Target, a DUF4440 domain-containing protein from Candidatus Rokubacteria bacterium: MACGALLVASTIVEAAGYIDTAAKFLTAWGRGNWEELATVAADRVTVSVDGKDSVIDVTSKKTDVTLVFPFKGLSTVRTGGAVTGVSVDDITVMVKGEEKKGKGTLTLAESDGKITVIKVAVQ

Starting design, a 68-residue minibinder: SSKKEERARERAEEAKELQKEAAEAAEKDPERVKEIKKEGEKILEELKDSYDVPLQVNKLILLVQAIL

Modelled complex:
């Protein structure tokens, strides 16, 4: 009974840190603000959809990736006990010229406070 | 226009305070976290016509869902 309190407090701290990085990324991306994006993104961020990859090149401020969603209906996604992503009701993603639209899950991999990979699953 | 910006800033500050309260209530008062979630959803609805939803509002929504 008493052990659960320590695990929840640790999990909440970890989730808050991840959420801070992920929310900053998604907000900066939605604003088209490369300077803000660079604070929470690796130099190159891989975006993957169905095994097709493209890059957000943060250093050169270039990308062919389309990733659009409303800032409404956002939900957390957990893997095991950890928050690993965000679910959205309506996403448009285009990678390598292939467009997908629908309910989506964005799994954002993080290293040292920076997003490195975004895997997008569209239903 | 400047009134819309001031309102968005006020809602962002409100969301920031609600994040602190949610973190403090997380273990011991889940009913308060549920109330905070509803408050966050109301803030989102008030900002639905905004071109730019403040970062703190997005963080609040994701945080309360992670707690619950």
């Amino acid at each position: 009974m008493a052990c659960g309190a320590l695990l929840v407090a640790s999990t909440i701290v970890e989730a808050a840190g991840y959420i801070d990085t992920a929310a900053k990324f998604l907000t900066a991306w939605g604003r088209g603000n490369w300077e803000e994006l660079a604070t929470v993104a690796a130099d190159r961020v891989t975006v993957s959809v169905d095994g097709k990859d493209s890059v957000i090149d943060v250093t050169s401020k270039k990308t062919d990736v389309t990733l659009v969603f409303p800032f409404k209906g956002l939900s957390t996604v957990r893997t095991g006990g950890a928050v690993t992503g965000v679910s959205v009701d309506d996403i448009t993603v285009m990678v390598k010229g292939e467009e997908k639209k629908g309910k989506g899950t964005l799994t954002l991999a993080e290293s040292d406070g920076k997003i490195t990979v975004i895997k997008v699953a569209v239903q | 226009s400047s009134k819309k910006e001031e309102r968005a800033r006020e809602r962002a500050e409100e969301a920031k305070e609600l994040q602190k309260e949610a973190a403090e209530a997380a273990e011991k008062d889940p009913e308060r976290v549920k109330e905070i979630k509803k408050e966050g959803e109301k803030i989102l609805e008030e900002l639905k016509d905004s071109y730019d939803v403040p970062l703190q509002v997005n963080k609040l929504i994701l945080l309360v869902q992670a707690i619950l």

The site spans a helical face of the target, including Ile19, Asp20, Thr27 and Arg31, and a neighboring strand from Leu74 to Arg78. The binder lays its third helix across both, while its first helix reaches target Val8 and Ala9. All structures and binding outcomes described here are computed, not measured.

Round 1 introduces Gln56Thr/Leu63Ile/Gln65Ala into the third helix. Binder Gln56 has no steady partner, Leu63 rests on target Ala16, and Gln65 touches target Ser75 and hydrogen-bonds to the backbone on either side of it. With these mutations, the predicted complex is far weaker. No reliable binding mode emerges, so the loss cannot be traced to any one change, and the starting sequence remains the working design.

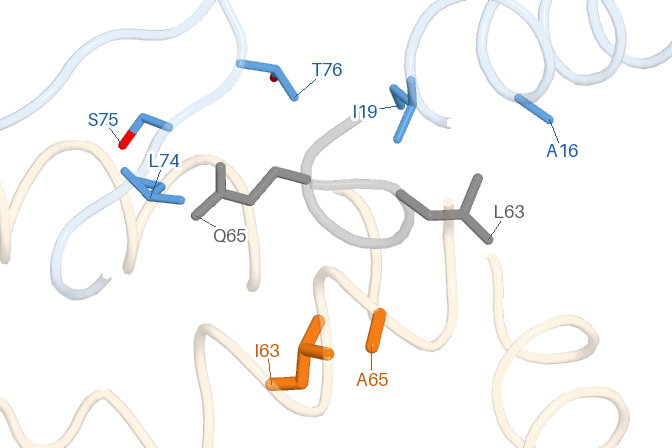
Gln65Ala and Leu63Ile with target Ala16, Ile19 and Leu74 to Thr76, showing old side chains in gray, new ones in orange and target residues in blue. Only one of the repeated predictions is pictured each time, with dashes for its possible hydrogen bonds; the text counts only contacts that most of the models share.

Round 2 tests Glu27Gln/Lys48Arg. Binder Glu27 lies against target Val8 and hydrogen-bonds to the backbone of Ala9, while binder Lys48, in a loop, grazes target Lys72. For this variant, the computed affinity declines sharply. The binder cannot be placed with confidence, leaving the cost of two conservative mutations unexplained.

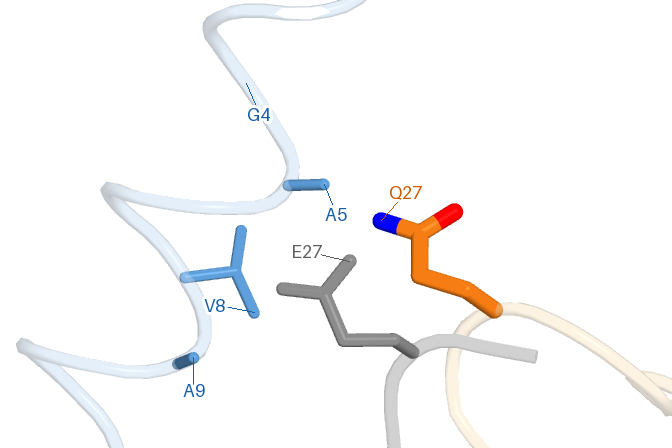
Glu27Gln with target Ala5, Val8 and Ala9.

Round 3 tests Ala26Val/Asp52Glu. Binder Ala26 just reaches target Ile12, and Asp52 forms a salt bridge with target Arg31. When the pair is introduced into the working design, modelled binding is weakened. Val26 sits more fully against target Ile12 and Glu52 keeps the salt bridge, so the contacts do not account for the decline.

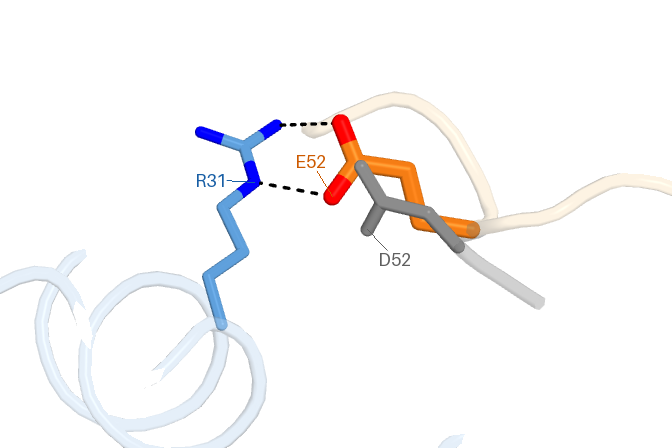
Asp52Glu with target Arg31.

Round 4 makes the single mutation Ala23Met, at a first-helix position with no steady target contact. The predicted effect is favorable for binding, and the mutation is carried forward. Met23 nestles against target Ile12, Val13 and Ala16, suggesting that its long, flexible side chain covers a hydrophobic patch beyond the reach of alanine. Binder Glu27 also gains contact with target Ile12, although binder Asn58 loses its hydrogen bond to target Thr27.

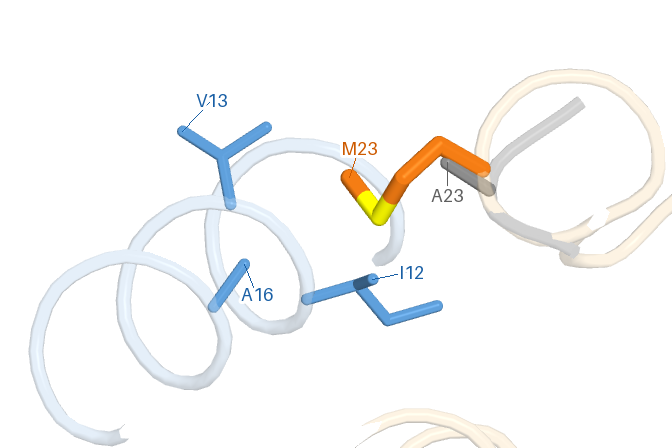
Ala23Met with target Ile12, Val13 and Ala16.

Round 5 tests Lys48Leu, where the binder backbone now hydrogen-bonds to target Lys72. The variant is expected to associate far less readily than the working design. It has no dependable docked structure. Leucine could in principle make the same backbone bond, so that contact alone does not explain the result.

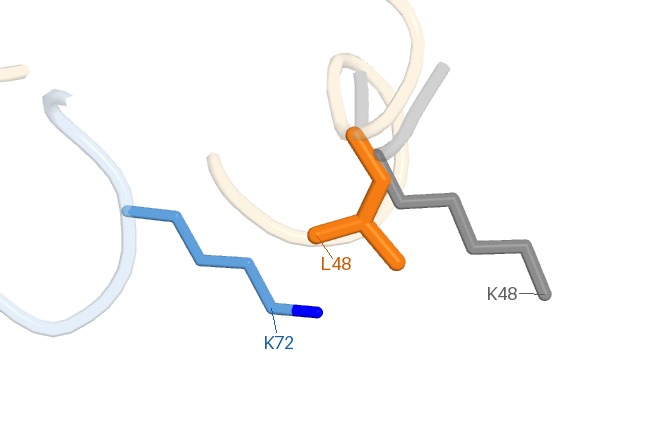
Lys48Leu with target Lys72.

Round 6 introduces Asp52Asn/Pro54Asp near the start of the third helix. Binder Asp52 pairs with target Arg31, whereas Pro54 has no steady partner. Predicted affinity roughly matches that of the working design, which is retained. Asn52 gives up the salt bridge and Asp54 only brushes target Thr27 and Arg31. Gains elsewhere may compensate, including the restored bond from binder Asn58 to target Thr27.

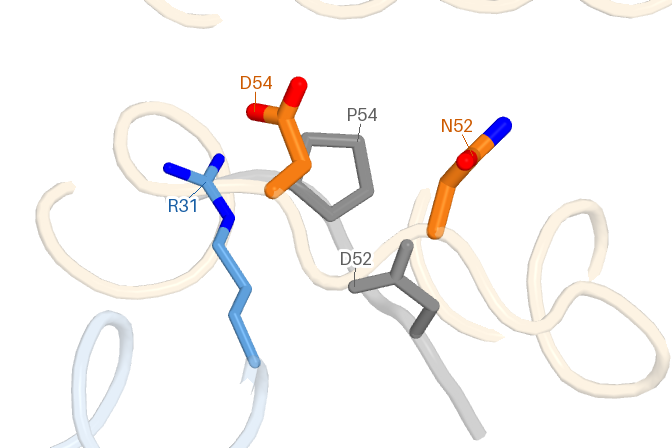
Asp52Asn and Pro54Asp with target Arg31.

Round 7 tests Ala66Gln, at a residue whose backbone hydrogen-bonds to target Arg78. When it is introduced, the modelled complex is far weaker. No trustworthy pose is found. One possibility is that this end of the helix lies too close to the target to accommodate a larger side chain.

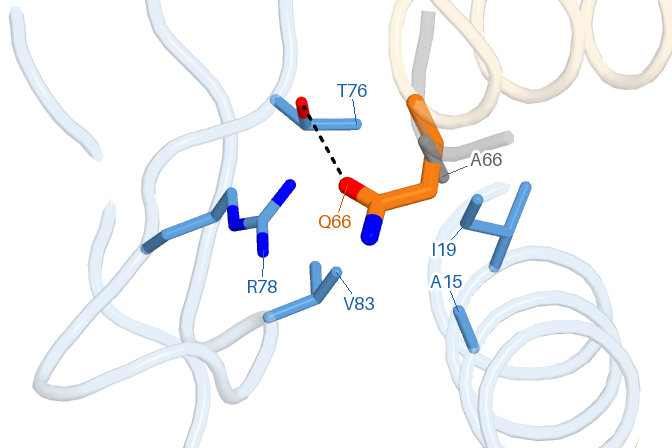
Ala66Gln with target Ile19, Thr76, Arg78 and Val83.

Round 8 combines Leu47Asn/Pro54Asp/Gln65Ala. Binder Leu47 grazes target Lys72, Pro54 remains unengaged, and Gln65 touches target Ser75 and bonds to the backbone of Thr76. For this variant, the predicted affinity improves, and all three mutations enter the working design.

Asn47 makes no steady contact, Ala65 lies against target Leu74 and Ser75, and Asp54 takes over from binder Asp52 as the salt-bridge partner of target Arg31. Binder Tyr51 also settles onto target Thr27 and Ala28. Both Gln65Ala and Pro54Asp appear in earlier variants that bring no gain, so the benefit may depend on the combination.

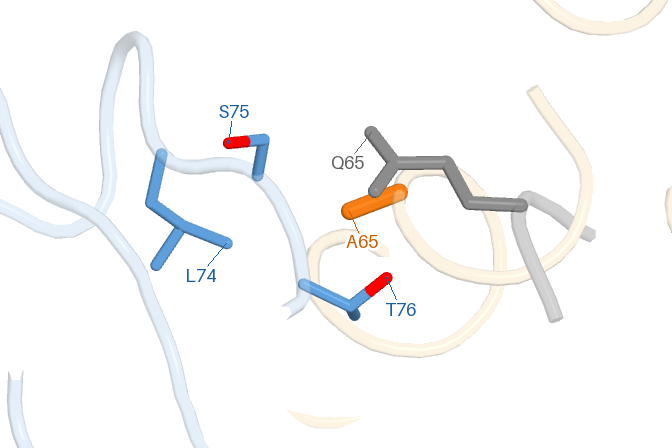
Gln65Ala with target Leu74, Ser75 and Thr76.

Round 9 tests Met23Glu/Lys48Pro/Asp54Pro. In the current model, binder Met23 has no steady contact, while Lys48 skims target Arg31 and Asp54 forms the salt bridge to it. The computed effect is unfavorable for binding. Glu23 stays unengaged, Pro48 still skims the arginine, and Pro54 rests on target Phe69. Loss of the salt bridge is a plausible cause, though it is not isolated.

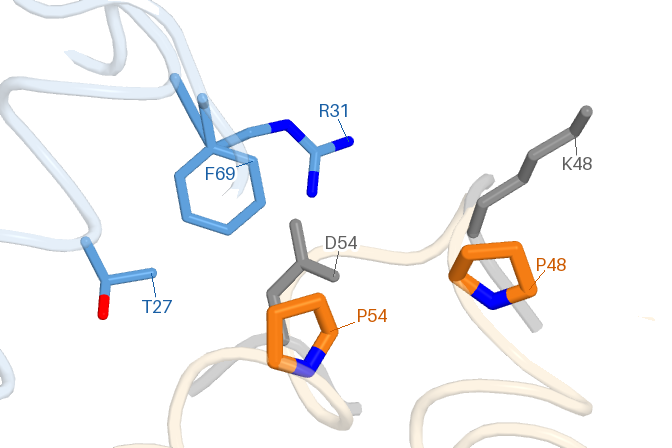
Asp54Pro and Lys48Pro with target Thr27, Arg31 and Phe69.

Round 10 tests Glu41Leu/Asp54Glu. Binder Glu41, in the second helix, lightly touches target Lys72, and Asp54 pairs with target Arg31. The variant is predicted to associate more readily than the working design, and replaces it. Leu41 has no steady partner, whereas Glu54 keeps the salt bridge and adds contact with target Thr27 and Phe69. The extra methylene probably lets glutamate combine charge pairing with packing, although a contribution from Leu41 cannot be excluded. The backbone of binder Asp49 also gains a hydrogen bond to target Arg31.

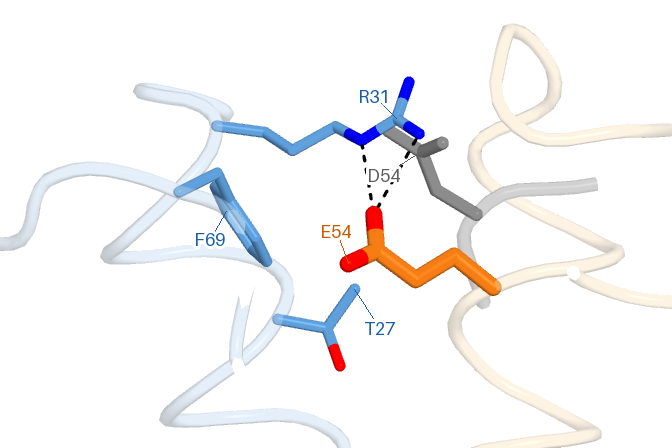
Asp54Glu with target Thr27, Arg31 and Phe69.

Round 11 tests Glu27Pro. The binder glutamate touches target Ala5 and Val8 and hydrogen-bonds to the backbone of Ala9. Computed affinity is about level with the working design, and the mutation is not adopted. Pro27 keeps only the contact with target Ala5, which suggests that the other two interactions contribute little at this stage.

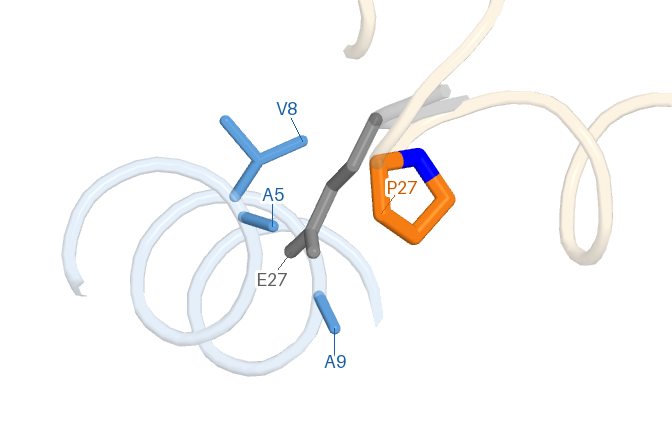
Glu27Pro with target Ala5, Val8 and Ala9.

Round 12 tests Asp49Glu, at a loop residue whose backbone bonds to target Arg31. When it is introduced, predicted binding is left essentially unchanged, and the working design keeps Asp49. Glu49 only grazes the arginine, but the backbone of binder Ser50 picks up a bond to it. The loop thus appears able to hold this target residue in more than one way.

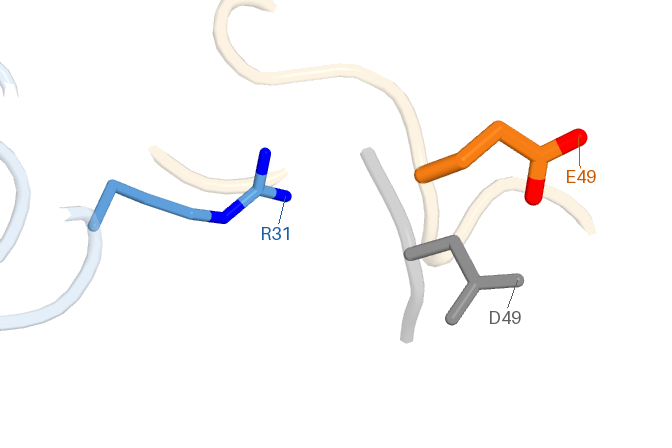
Asp49Glu with target Arg31.

Round 13 combines Ser50Gln/Lys59Asp/Ala66Gln. Binder Ser50 brushes target Arg31, Lys59 touches target Ala23 and forms a salt bridge with target Asp20, and the Ala66 backbone bonds to target Arg78. With these mutations, the predicted complex is far weaker, and its geometry is uncertain. Asp59 would likely repel target Asp20, but Ala66Gln is already very costly alone in round 7, so the effect of the charge reversal cannot be separated.

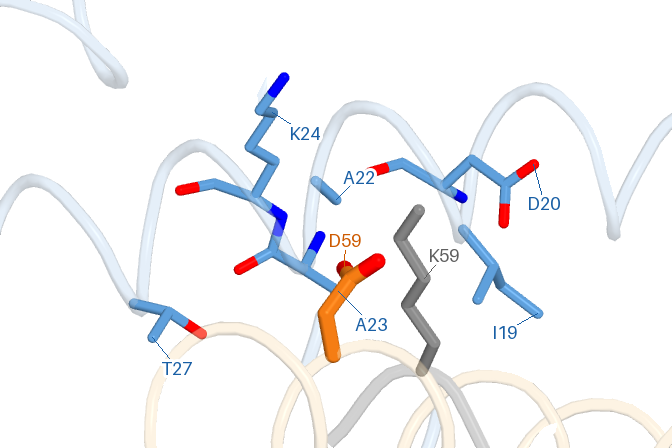
Lys59Asp with target Asp20, Ala23 and Lys24.

Round 14 tests Glu54Gln/Leu55Met/Leu63Phe. Binder Glu54 pairs with target Arg31 and touches Thr27 and Phe69. Binder Leu55 lies on target Lys24 and Thr27, and Leu63 just reaches target Ile19. For this variant, the modelled affinity declines.

Gln54 preserves the packing but trades the salt bridge for a hydrogen bond, Met55 keeps the partners of leucine, and Phe63 meets target Ile12. Binder Leu62 also loses target Ile19, and binder Lys59 moves near the like-charged target Lys24. Poorer electrostatics and shifted packing may both contribute.

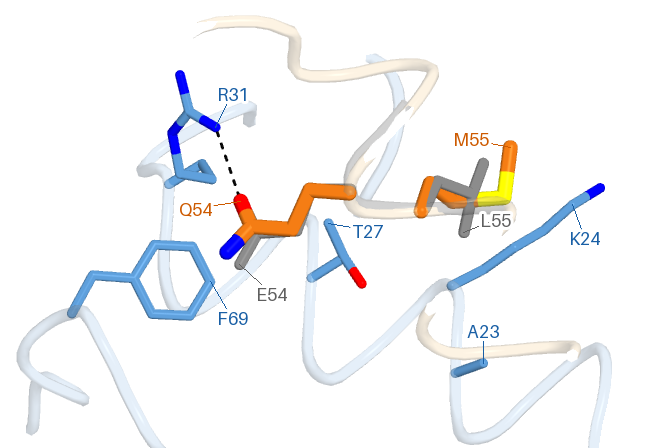
Glu54Gln and Leu55Met with target Lys24, Thr27, Arg31 and Phe69.

Round 15 tests Met23Trp/Tyr51Asn. Binder Met23 now rests on target Ile12, and Tyr51 spreads across target Thr27, Ala28, Arg31, Asn33 and Glu36. The predicted effect is strongly unfavorable for binding. Trp23 reaches target Ile12 and Ala16, but Asn51 engages only target Arg31, to which it hydrogen-bonds. Loss of the broad aromatic surface seems the likelier cause, although the bulky tryptophan may share responsibility.

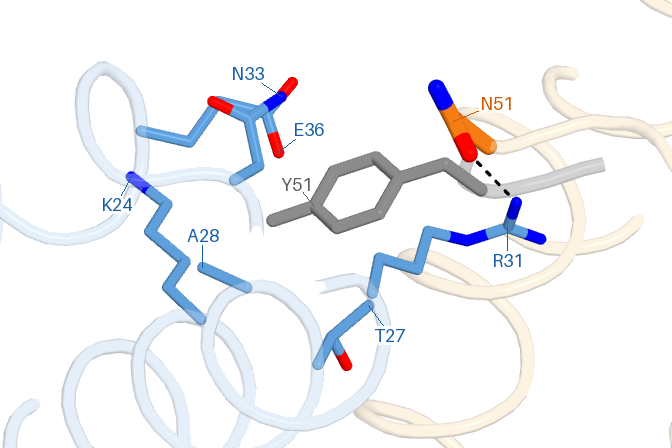
Tyr51Asn with target Thr27, Ala28, Arg31, Asn33 and Glu36.

Round 16 tests Tyr51Leu/Leu55Gly. Binder Tyr51 covers the same patch around target Arg31, and Leu55 lies on target Lys24 and Thr27. The variant is expected to associate far less readily than the working design. Leu51 retains only target Arg31, and Gly55 scarcely reaches target Thr27. Reduced packing at both positions probably matters, and glycine may also destabilize the helix.

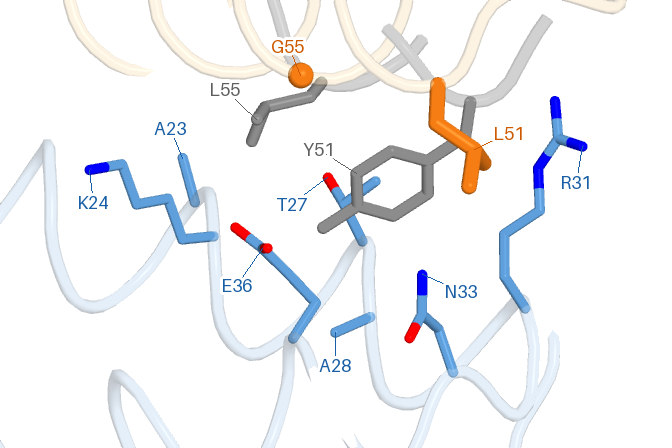
Tyr51Leu and Leu55Gly with target Lys24, Thr27, Ala28 and Arg31.

The best design overall is that of round 10, which differs from the start by Ala23Met/Glu41Leu/Leu47Asn/Pro54Glu/Gln65Ala. It is predicted to bind far better than the starting design, and its interface is modelled with confidence.

Final design: SSKKEERARERAEEAKELQKEAMEAAEKDPERVKEIKKEGLKILEENKDSYDVELQVNKLILLVAAIL

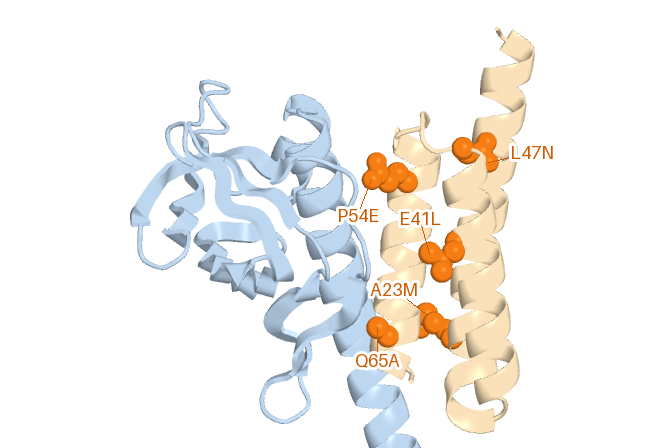
The final complex, with the target in pale blue, the binder in pale orange and side chains that differ from the start as orange spheres.

The predictions favor a binder whose third helix carries the interface and surrounds target Arg31. This calls for a broad aromatic side chain at binder position 51, an acid at 54, preferably glutamate, and backbone hydrogen bonds from the preceding loop. Further along the binder helix, Leu55 covers target Lys24 and Thr27, Asn58 bonds to target Thr27, Lys59 pairs with target Asp20, and Leu62 sits among target Ile19, Leu74 and Val86, though none of these four is tested alone. In the first helix, methionine at position 23 suits the hydrophobic patch at target Ile12. Alanine suffices at binder position 65 in the final combination, while proline at 27 and glutamate at 49 are tolerated without gain.

The predictions argue most directly against leucine at binder position 48 and glutamine at 66, each very costly by itself. Combined mutations also caution against shrinking Tyr51 or Leu55, removing the negative charge at 54, or reversing the positive charge at 59.